Biochemist: The target is the energy transducer TonB from Dokdonella sp., possibly just one domain of it, and our starting point is a 64-residue minibinder.

Target sequence: MANALARVLWVLALVAPSQAMGCEVLEKLPHPGTFKRVCPNFPCPPMYPRTAVRERLEGNVVLRVRVAADGSVLGASILKASAHSVLDEAAVQYVRASHFPVYTPPGSSAPACYLVRVPIAFRFEGSVDKS

Starting binder: NDDPNYTYTFTFYVPVKTKDGEEILQPVFIFVATDRDLESEEEKEELREKVKEYAEEFAKELFQ

Predicted complex (target, then binder):
């Protein structure tokens, strides 16, 4: 009964995609070096999915990551998928739990958002016992 | 029967050339799963060296 009244205002909250405007596309991270994983609990959970490890799945994922002015991740999309969606999803979760370098454009006094490519590989080295 | 439960993360910064000829350092993140726990720094460095060429090849493919 009261459910119909609550639906109108929530639609207006979806208008906030304006964060995409003005983000500079970078060919490289603004500072080589520090890329820091932030997890709410330590130790951080493993990023290689257990099902993928058990099945020995490997692959490469290339993401396009939108990084906020404060270095947090606003979003990630897949530019090149692996053959296994479980790896693609893990790569997205990894970058969303990560803190990226802060970017201050040349000639600016303030940090800004950016888009950058992030290549992530999943490798199994289970046959490392060379006999 | 060993379940491969051990994972390691490496980050490589690979020099590559952009289409405009600029040289940049392309980060590549590699998650590695193994059959056994690597307890020594020597063993971990050995694993890192094994995957280094893979990281270099991956970075170069981005700019082809």
């Amino acid at each position: 009964m009261a459910n119909a009244l609550a639906r109108v205002l929530w639609v207006l909250a979806l208008v906030a995609p304006s964060q995409a405007m003005g983000c500079e596309v970078l060919e490289k991270l603004p500072h080589p070096g520090t890329f820091k994983r932030v997890c709410p609990n330590f130790p951080c959970p493993p990023m290689y999915p257990r099902t993928a490890v058990r099945e020995r799945l490997e692959g490469n994922v290339v993401l396009r990551v939108r990084v906020a002015a404060d270095g947090s991740v606003l979003g990630a999309s897949i530019l090149k998928a692996s053959a296994h969606s479980v790896l693609d999803e893990a790569a997205v979760q990894y970058v969303r739990a990560s803190h990226f370098p802060v970017y201050t454009p040349p000639g600016s006094s303030a940090p800004a958002c950016y888009l950058v490519r992030v290549p992530i590989a999943f490798r199994f080295e289970g046959s490392v016992d060379k006999s | 029967n060993d379940d491969p439960n051990y994972t390691y993360t490496f980050t490589f910064y690979v020099p590559v050339k952009t289409k405009d000829g600029e040289e940049i350092l392309q980060p590549v993140f590699i998650f590695v799963a193994t059959d056994r726990d690597l307890e020594s720094e020597e063993e971990k460095e050995e694993l890192r060296e094994k995957v280094k060429e893979y990281a270099e090849e991956f970075a170069k493919e981005l700019f082809q």

Where does it sit?

Structural biologist: Along the exposed edge of the target strand running from R117 to F124. The binder's second strand pairs with it through backbone hydrogen bonds, and the binder's helix lies alongside. All structures and binding effects here are inferred by computation, not observed. Mutated positions are always the binder's, and the residues they touch are the target's.

Biochemist: Round one makes P to Y at position 4, in a loop grazing V53, and V to F at position 51, on the helix against E125. Which way does predicted binding move?

Structural biologist: Upward, so both mutations stay. Y4 rests on the target's R56 and F124, while F51 spans R123, E125 and V128. Both rings cover more surface, and either could be responsible.

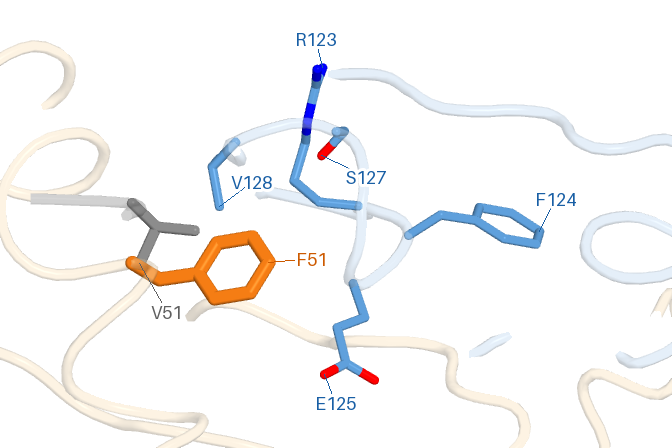
V to F at position 51 near target R123, E125 and V128, with old side chains gray, new ones orange and target residues blue. Each close-up shows one of several predicted models, with close polar atoms joined by dashes; the discussion ignores those that don't recur across predictions.

Biochemist: Next come I to L at position 24 and I to V at position 30, strand residues touching K28 and A121 respectively, plus F to L at position 51. How does modelled binding change?

Structural biologist: It erodes, and we keep the previous design. L24 adds E27 and V30 retains A121, but L51 reaches only E125. Losing the ring's reach is the likeliest cost.

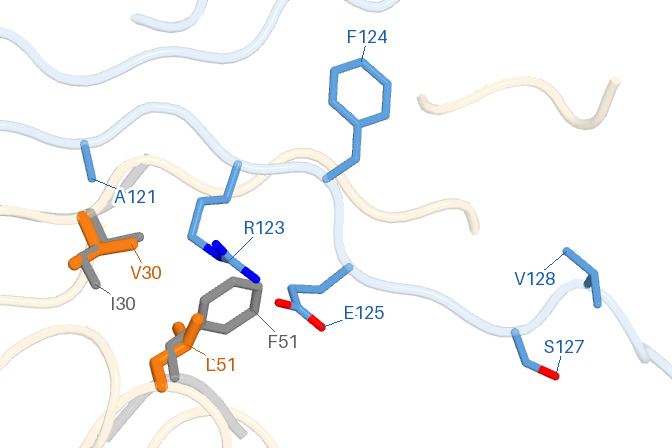
F to L at position 51 and I to V at position 30, near target A121, R123, E125 and V128.

Biochemist: Rate Y to R at position 4, F to Q at position 31 and A to M at position 33. On the strand, F31 touches M47, Y94, I120 and F122, and A33 touches Y48 and F124.

Structural biologist: Neutral, by prediction, so none is kept. R4 finds no steady partner, Q31 retains M47 and F122, and M33 adds V53. The backbone pairing survives, which may explain the tolerance.

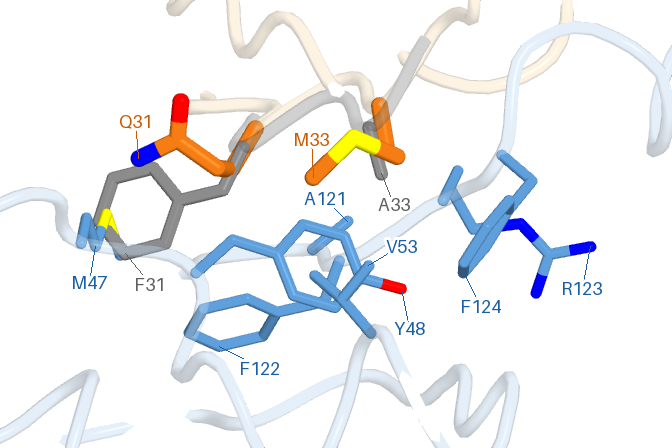
F to Q at position 31 and A to M at position 33, near target M47, Y48, V53 and F122.

Biochemist: Now F to L at position 51 with F to H at position 58, where the helix covers N60, V62 and P119 through A121. Claim: this is predicted to beat the best design so far. Agree?

Structural biologist: Disagree; it is predicted to bind worse and is dropped. L51 touches only V128, and H58 has no stable contact. Histidine is probably too polar for that largely hydrophobic patch, though both mutations may contribute.

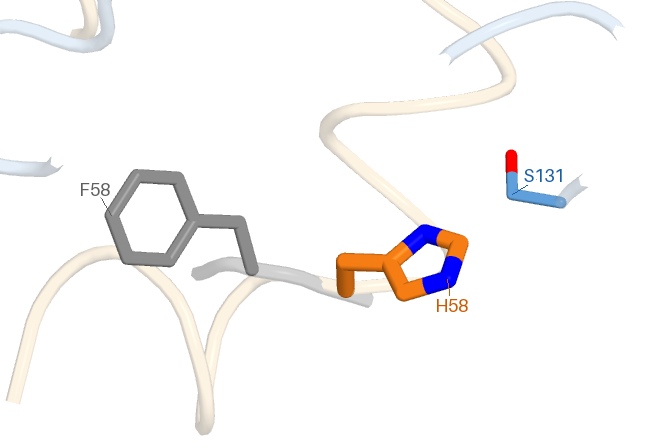
F to H at position 58, with the old binder overlaid on the new pose and target S131 drawn.

Biochemist: Suppose we make Y to D at position 4, Y to V at position 13 and L to Y at position 47. Y13, on the first strand, touches F35 and R37; L47, on the helix, touches E125. Where does binding go?

Structural biologist: Downward, the prediction says, so we discard them. D4 leaves the target and V13 only brushes it, while Y47 still meets E125. The binder's R36 also loses its salt bridge to E125, so the cause may be shared.

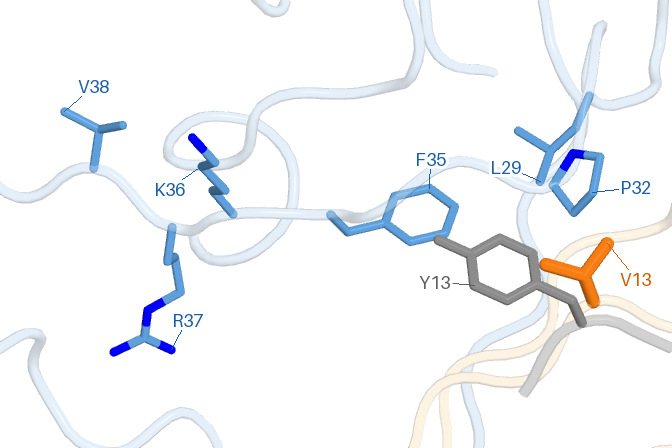
Y to V at position 13, near target L29, P32, F35 and R37.

Biochemist: What is the expected effect of A to G at position 33 with R to K at position 36, the loop residue paired with E125?

Structural biologist: It leaves binding about as is, and neither is adopted. G33 gives up packing on Y48 and F124 but holds its backbone bonds, and K36 preserves the salt bridge. The backbone seems to matter most at 33.

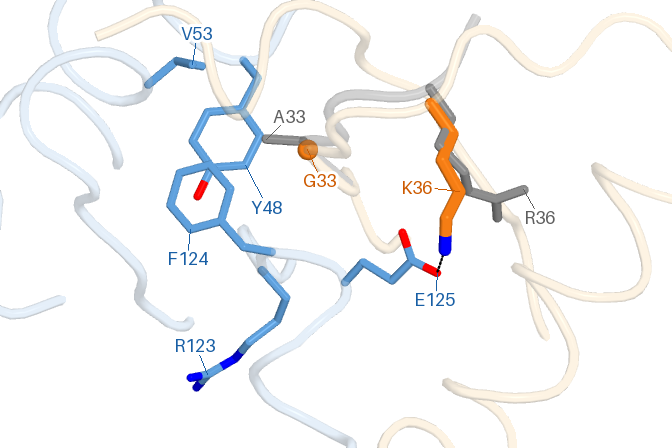
A to G at position 33 and R to K at position 36, near target Y48, F124 and E125.

Biochemist: How would you rate F to P at position 29, F to I at position 31 and D to K at position 35? F29, on the pairing strand, touches V38, Y94 and I120, and D35 sits in a loop near E125.

Structural biologist: Beneficial in the model, and all three carry forward. P29 meets F35 and Y94, keeping the backbone bond to A121 but losing the one to P119, since proline has no amide hydrogen. I31 fits against M47, Y48 and F122. K35 hardly touches E125, but removes a like-charge pairing. That relief, or isoleucine's preference for strands, may explain the gain.

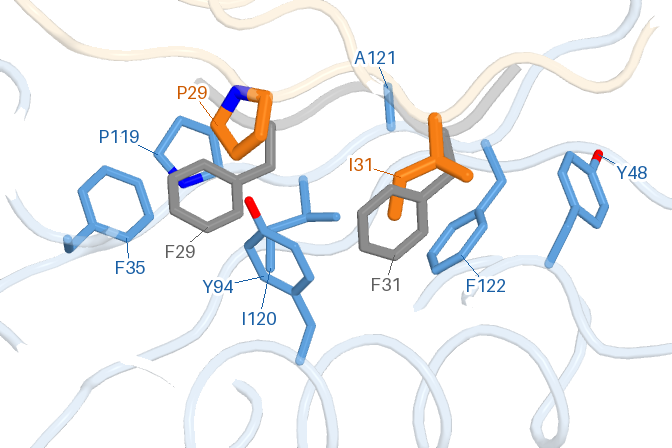
F to I at position 31 and F to P at position 29, near target F35, Y48, Y94 and F122.

Biochemist: Take T to I at position 9, K to N at position 35 and F to Q at position 58. T9, on the first strand, only grazes Y94. Would you agree that modelled binding improves?

Structural biologist: No, it is predicted to be far worse, and we drop the set. I9 and N35 remain marginal, while Q58 abandons the hydrophobic patch and just brushes N60. That lost packing is the probable cause.

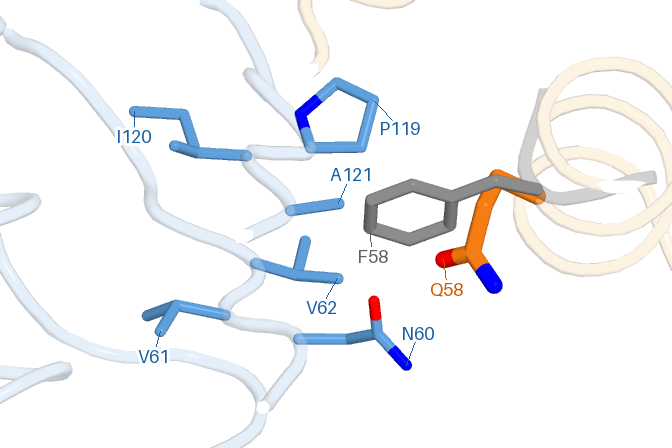
F to Q at position 58, near target N60, V62, P119 and A121.

Biochemist: Then E to T at position 22, V to F at position 32 and F to L at position 51. On the strand, E22 forms a salt bridge with K28, and V32 lies against E125. Up or down?

Structural biologist: Sharply down in the prediction, so none stays. T22 loses the bridge and L51 loses R123. F32 touches more, R123 through E125 plus V128, but its bulk may crowd the helix, as the binder's L47 comes off E125.

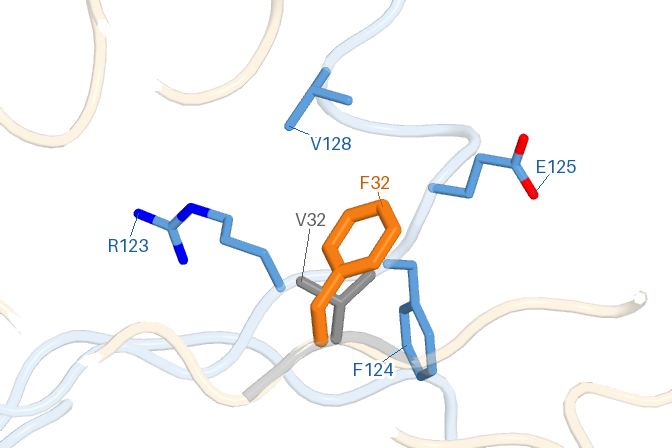
V to F at position 32, near target R123, F124, E125 and V128.

Biochemist: What happens with T to A at position 18, I to V at position 30 and V to G at position 32? T18, on the first strand, skims E27, and I30 now touches A121 and R123.

Structural biologist: Computed binding weakens, and they are set aside. A18 and V30 keep the same partners, but G32 loses E125. Glycine is also a poor strand former, making it the main suspect.

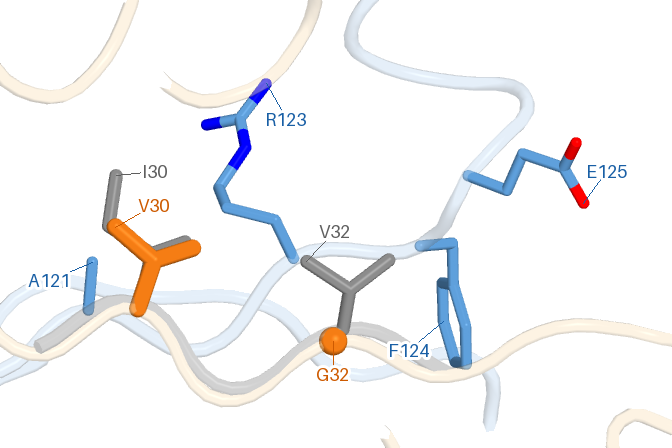
I to V at position 30 and V to G at position 32, near target A121, R123 and E125.

Biochemist: Rate N to R at position 1, Y to E at position 13 and E to M at position 57. Y13 now only skims G33; the others, at the tip and on the helix, have no steady contact.

Structural biologist: Most likely neutral for predicted binding, so the design stands. R1 and M57 stay unengaged and E13 brushes G33 and T34, so the interface hardly changes.

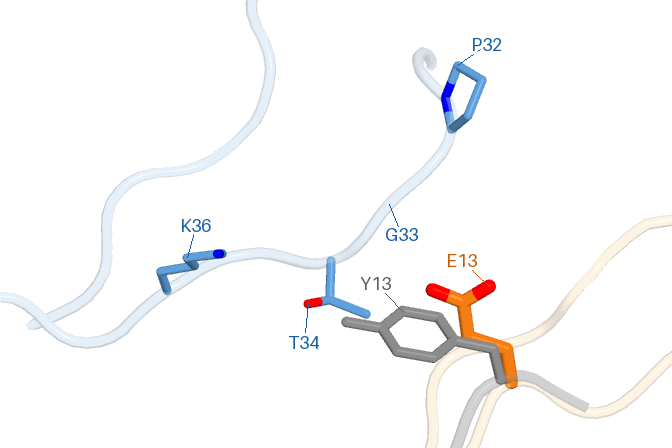
Y to E at position 13, near target P32, G33 and T34.

Biochemist: Consider I to L at position 31, L to F at position 47 and F to E at position 58, which touch the F122 region, E125 and the V62 patch respectively. Claim: the model favors this variant.

Structural biologist: Disagree; it is computed to bind far worse and is rejected. L31 adds Y94 and F47 keeps E125. E58 hydrogen-bonds to N60 but leaves the rest of the patch, and one polar bond probably cannot replace the ring's packing.

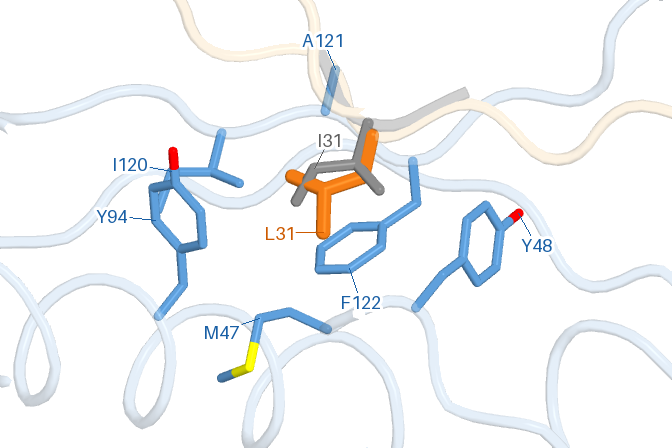
I to L at position 31, near target M47, Y48, Y94 and F122.

Biochemist: If we make D to N at position 2, which has no steady partner, and F to Y at position 63, a helix residue grazing E27 and R117, where does binding head?

Structural biologist: Probably nowhere; the prediction is flat and neither is kept. N2 stays free. Y63 hydrogen-bonds to E27's backbone, but at the rim such a bond may simply replace one to water.

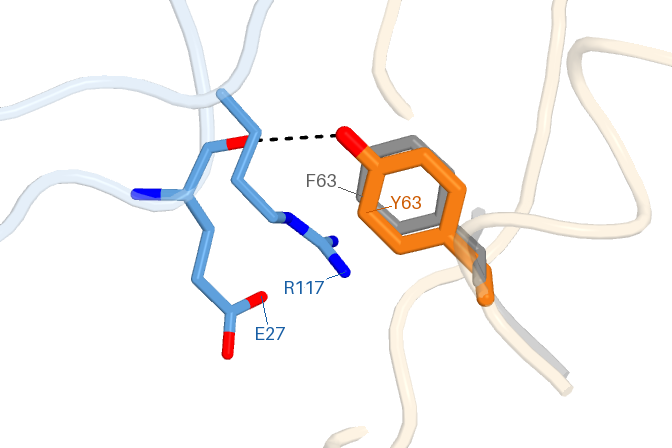
F to Y at position 63, near target E27 and R117.

Biochemist: Describe the effect of Y to F at position 4, P to I at position 27 and R to K at position 36. P27, on the second strand, touches L29.

Structural biologist: Predicted binding barely shifts, so we keep none. F4 holds R56 and F124, suggesting the hydroxyl is dispensable. I27 adds F35, while K36 this time loses E125. Those effects may be small or may cancel.

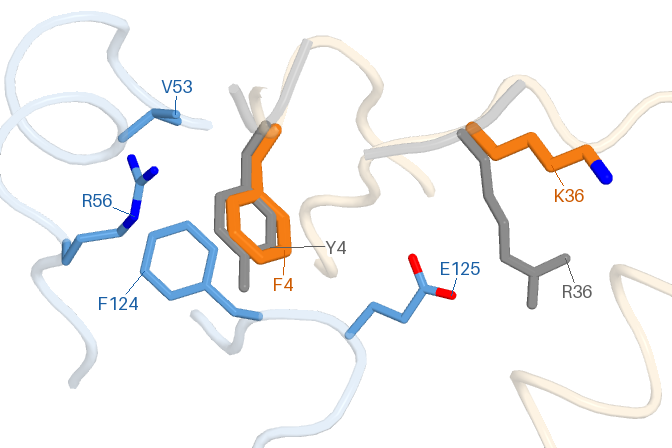
Y to F at position 4 and R to K at position 36, near target R56, F124 and E125.

Biochemist: Your rating for R to N at position 36 with L to N at position 47? Both old residues touch E125.

Structural biologist: Very harmful, by prediction, and both are dropped. N36 loses the salt bridge, while N47 still touches E125. Since losing that bridge was just tolerated, I suspect position 47, where asparagine suits a helix poorly, though the contacts don't settle it.

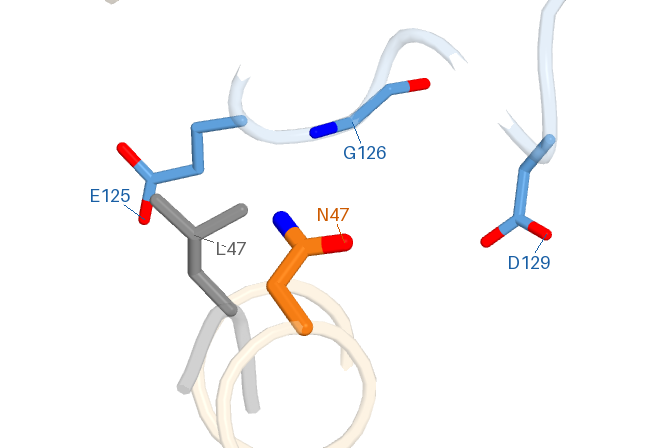
L to N at position 47 near target E125, G126 and D129, with the old binder overlaid on the new pose.

Biochemist: Now T to I at position 11, P to I at position 27 and K to R at position 50. T11, on the first strand, has no steady contact, and K50, on the helix, grazes V128. Claim: this is a better predicted binder.

Structural biologist: Agree, it is expected to bind better, and all three are kept. I11 and I27 both meet the target's F35. R50 forms salt bridges with E125 and D129 and bonds to E125's backbone, as arginine's multiple donors allow. I27 appeared earlier without a gain, so R50 or I11 probably matters more.

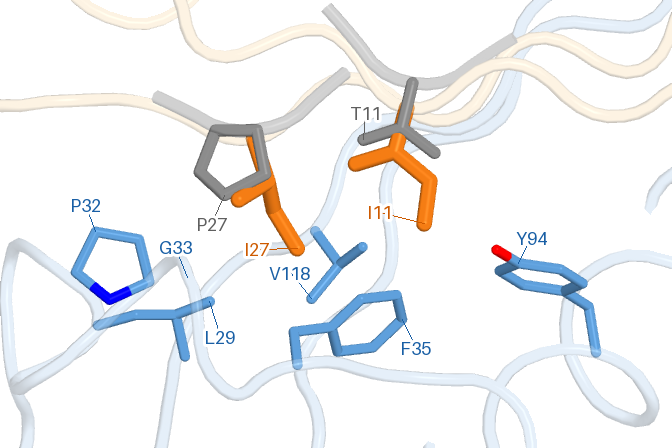
P to I at position 27 and T to I at position 11, near target L29, P32 and F35.

Biochemist: Which direction for I to K at position 30, F to M at position 51 and Y to L at position 54? I30 touches A121; Y54, on the helix, hydrogen-bonds to N60 and R123 and touches V128.

Structural biologist: Steeply downward in the model, so none survives. K30 puts a positive charge beside R123, M51 loses R123, and L54 retains only V128. All three plausibly spoil the fit around that target arginine.

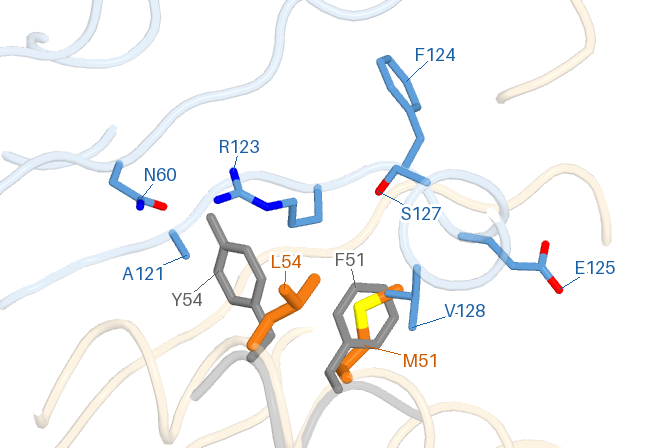
F to M at position 51 and Y to L at position 54, near target N60, R123 and V128.

Biochemist: What do V to Y at position 32 and A to M at position 33 do? The old residues touch E125, and Y48 and F124, respectively.

Structural biologist: They badly erode predicted binding and are discarded. Y32 shifts to R123, the binder's F51 loses E125, and M33 adds V53. M33 was tolerated in an earlier design, so crowding by tyrosine is the likelier cause.

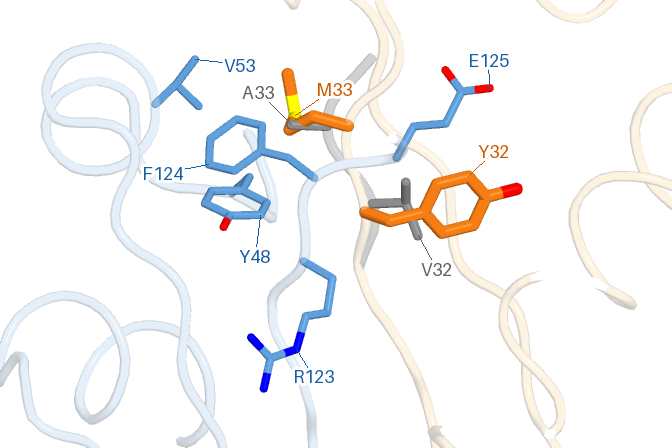
A to M at position 33 and V to Y at position 32, near target Y48, V53, R123 and E125.

Biochemist: Which design is best overall?

Structural biologist: The one combining rounds one, seven and sixteen. It is predicted to bind far better than the start, with a confidently modelled interface.

Final binder: NDDYNYTYTFIFYVPVKTKDGEEILQIVPIIVATKRDLESEEEKEELRERFKEYAEEFAKELFQ

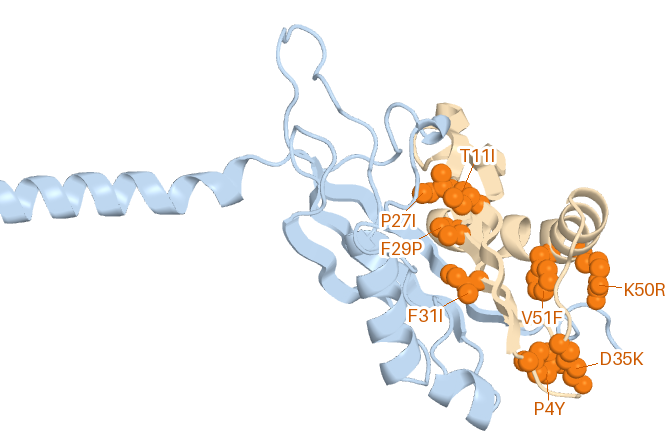
The whole final complex, with the target pale blue, the binder pale orange and side chains that differ from the start as orange spheres.

Biochemist: So what does this target want?

Structural biologist: The predictions favor a strand whose positions 29, 31 and 33 pair with the backbone of target A121, R123 and E125, with a compact valine at 32. On the helix, they favor F58 over the target's V62 and P119 patch, F51 and Y54 around its R123, leucine at 47, and R50 toward its acidic E125 and D129. Hydrophobic side chains at 11 and 27 against target F35, and a ring at 4, may help.

They disfavor polar residues at 58, glycine or rings at 32, nonaromatic residues at 51, and probably a positive charge at 30. Because the mutations come in groups, each preference remains an inference.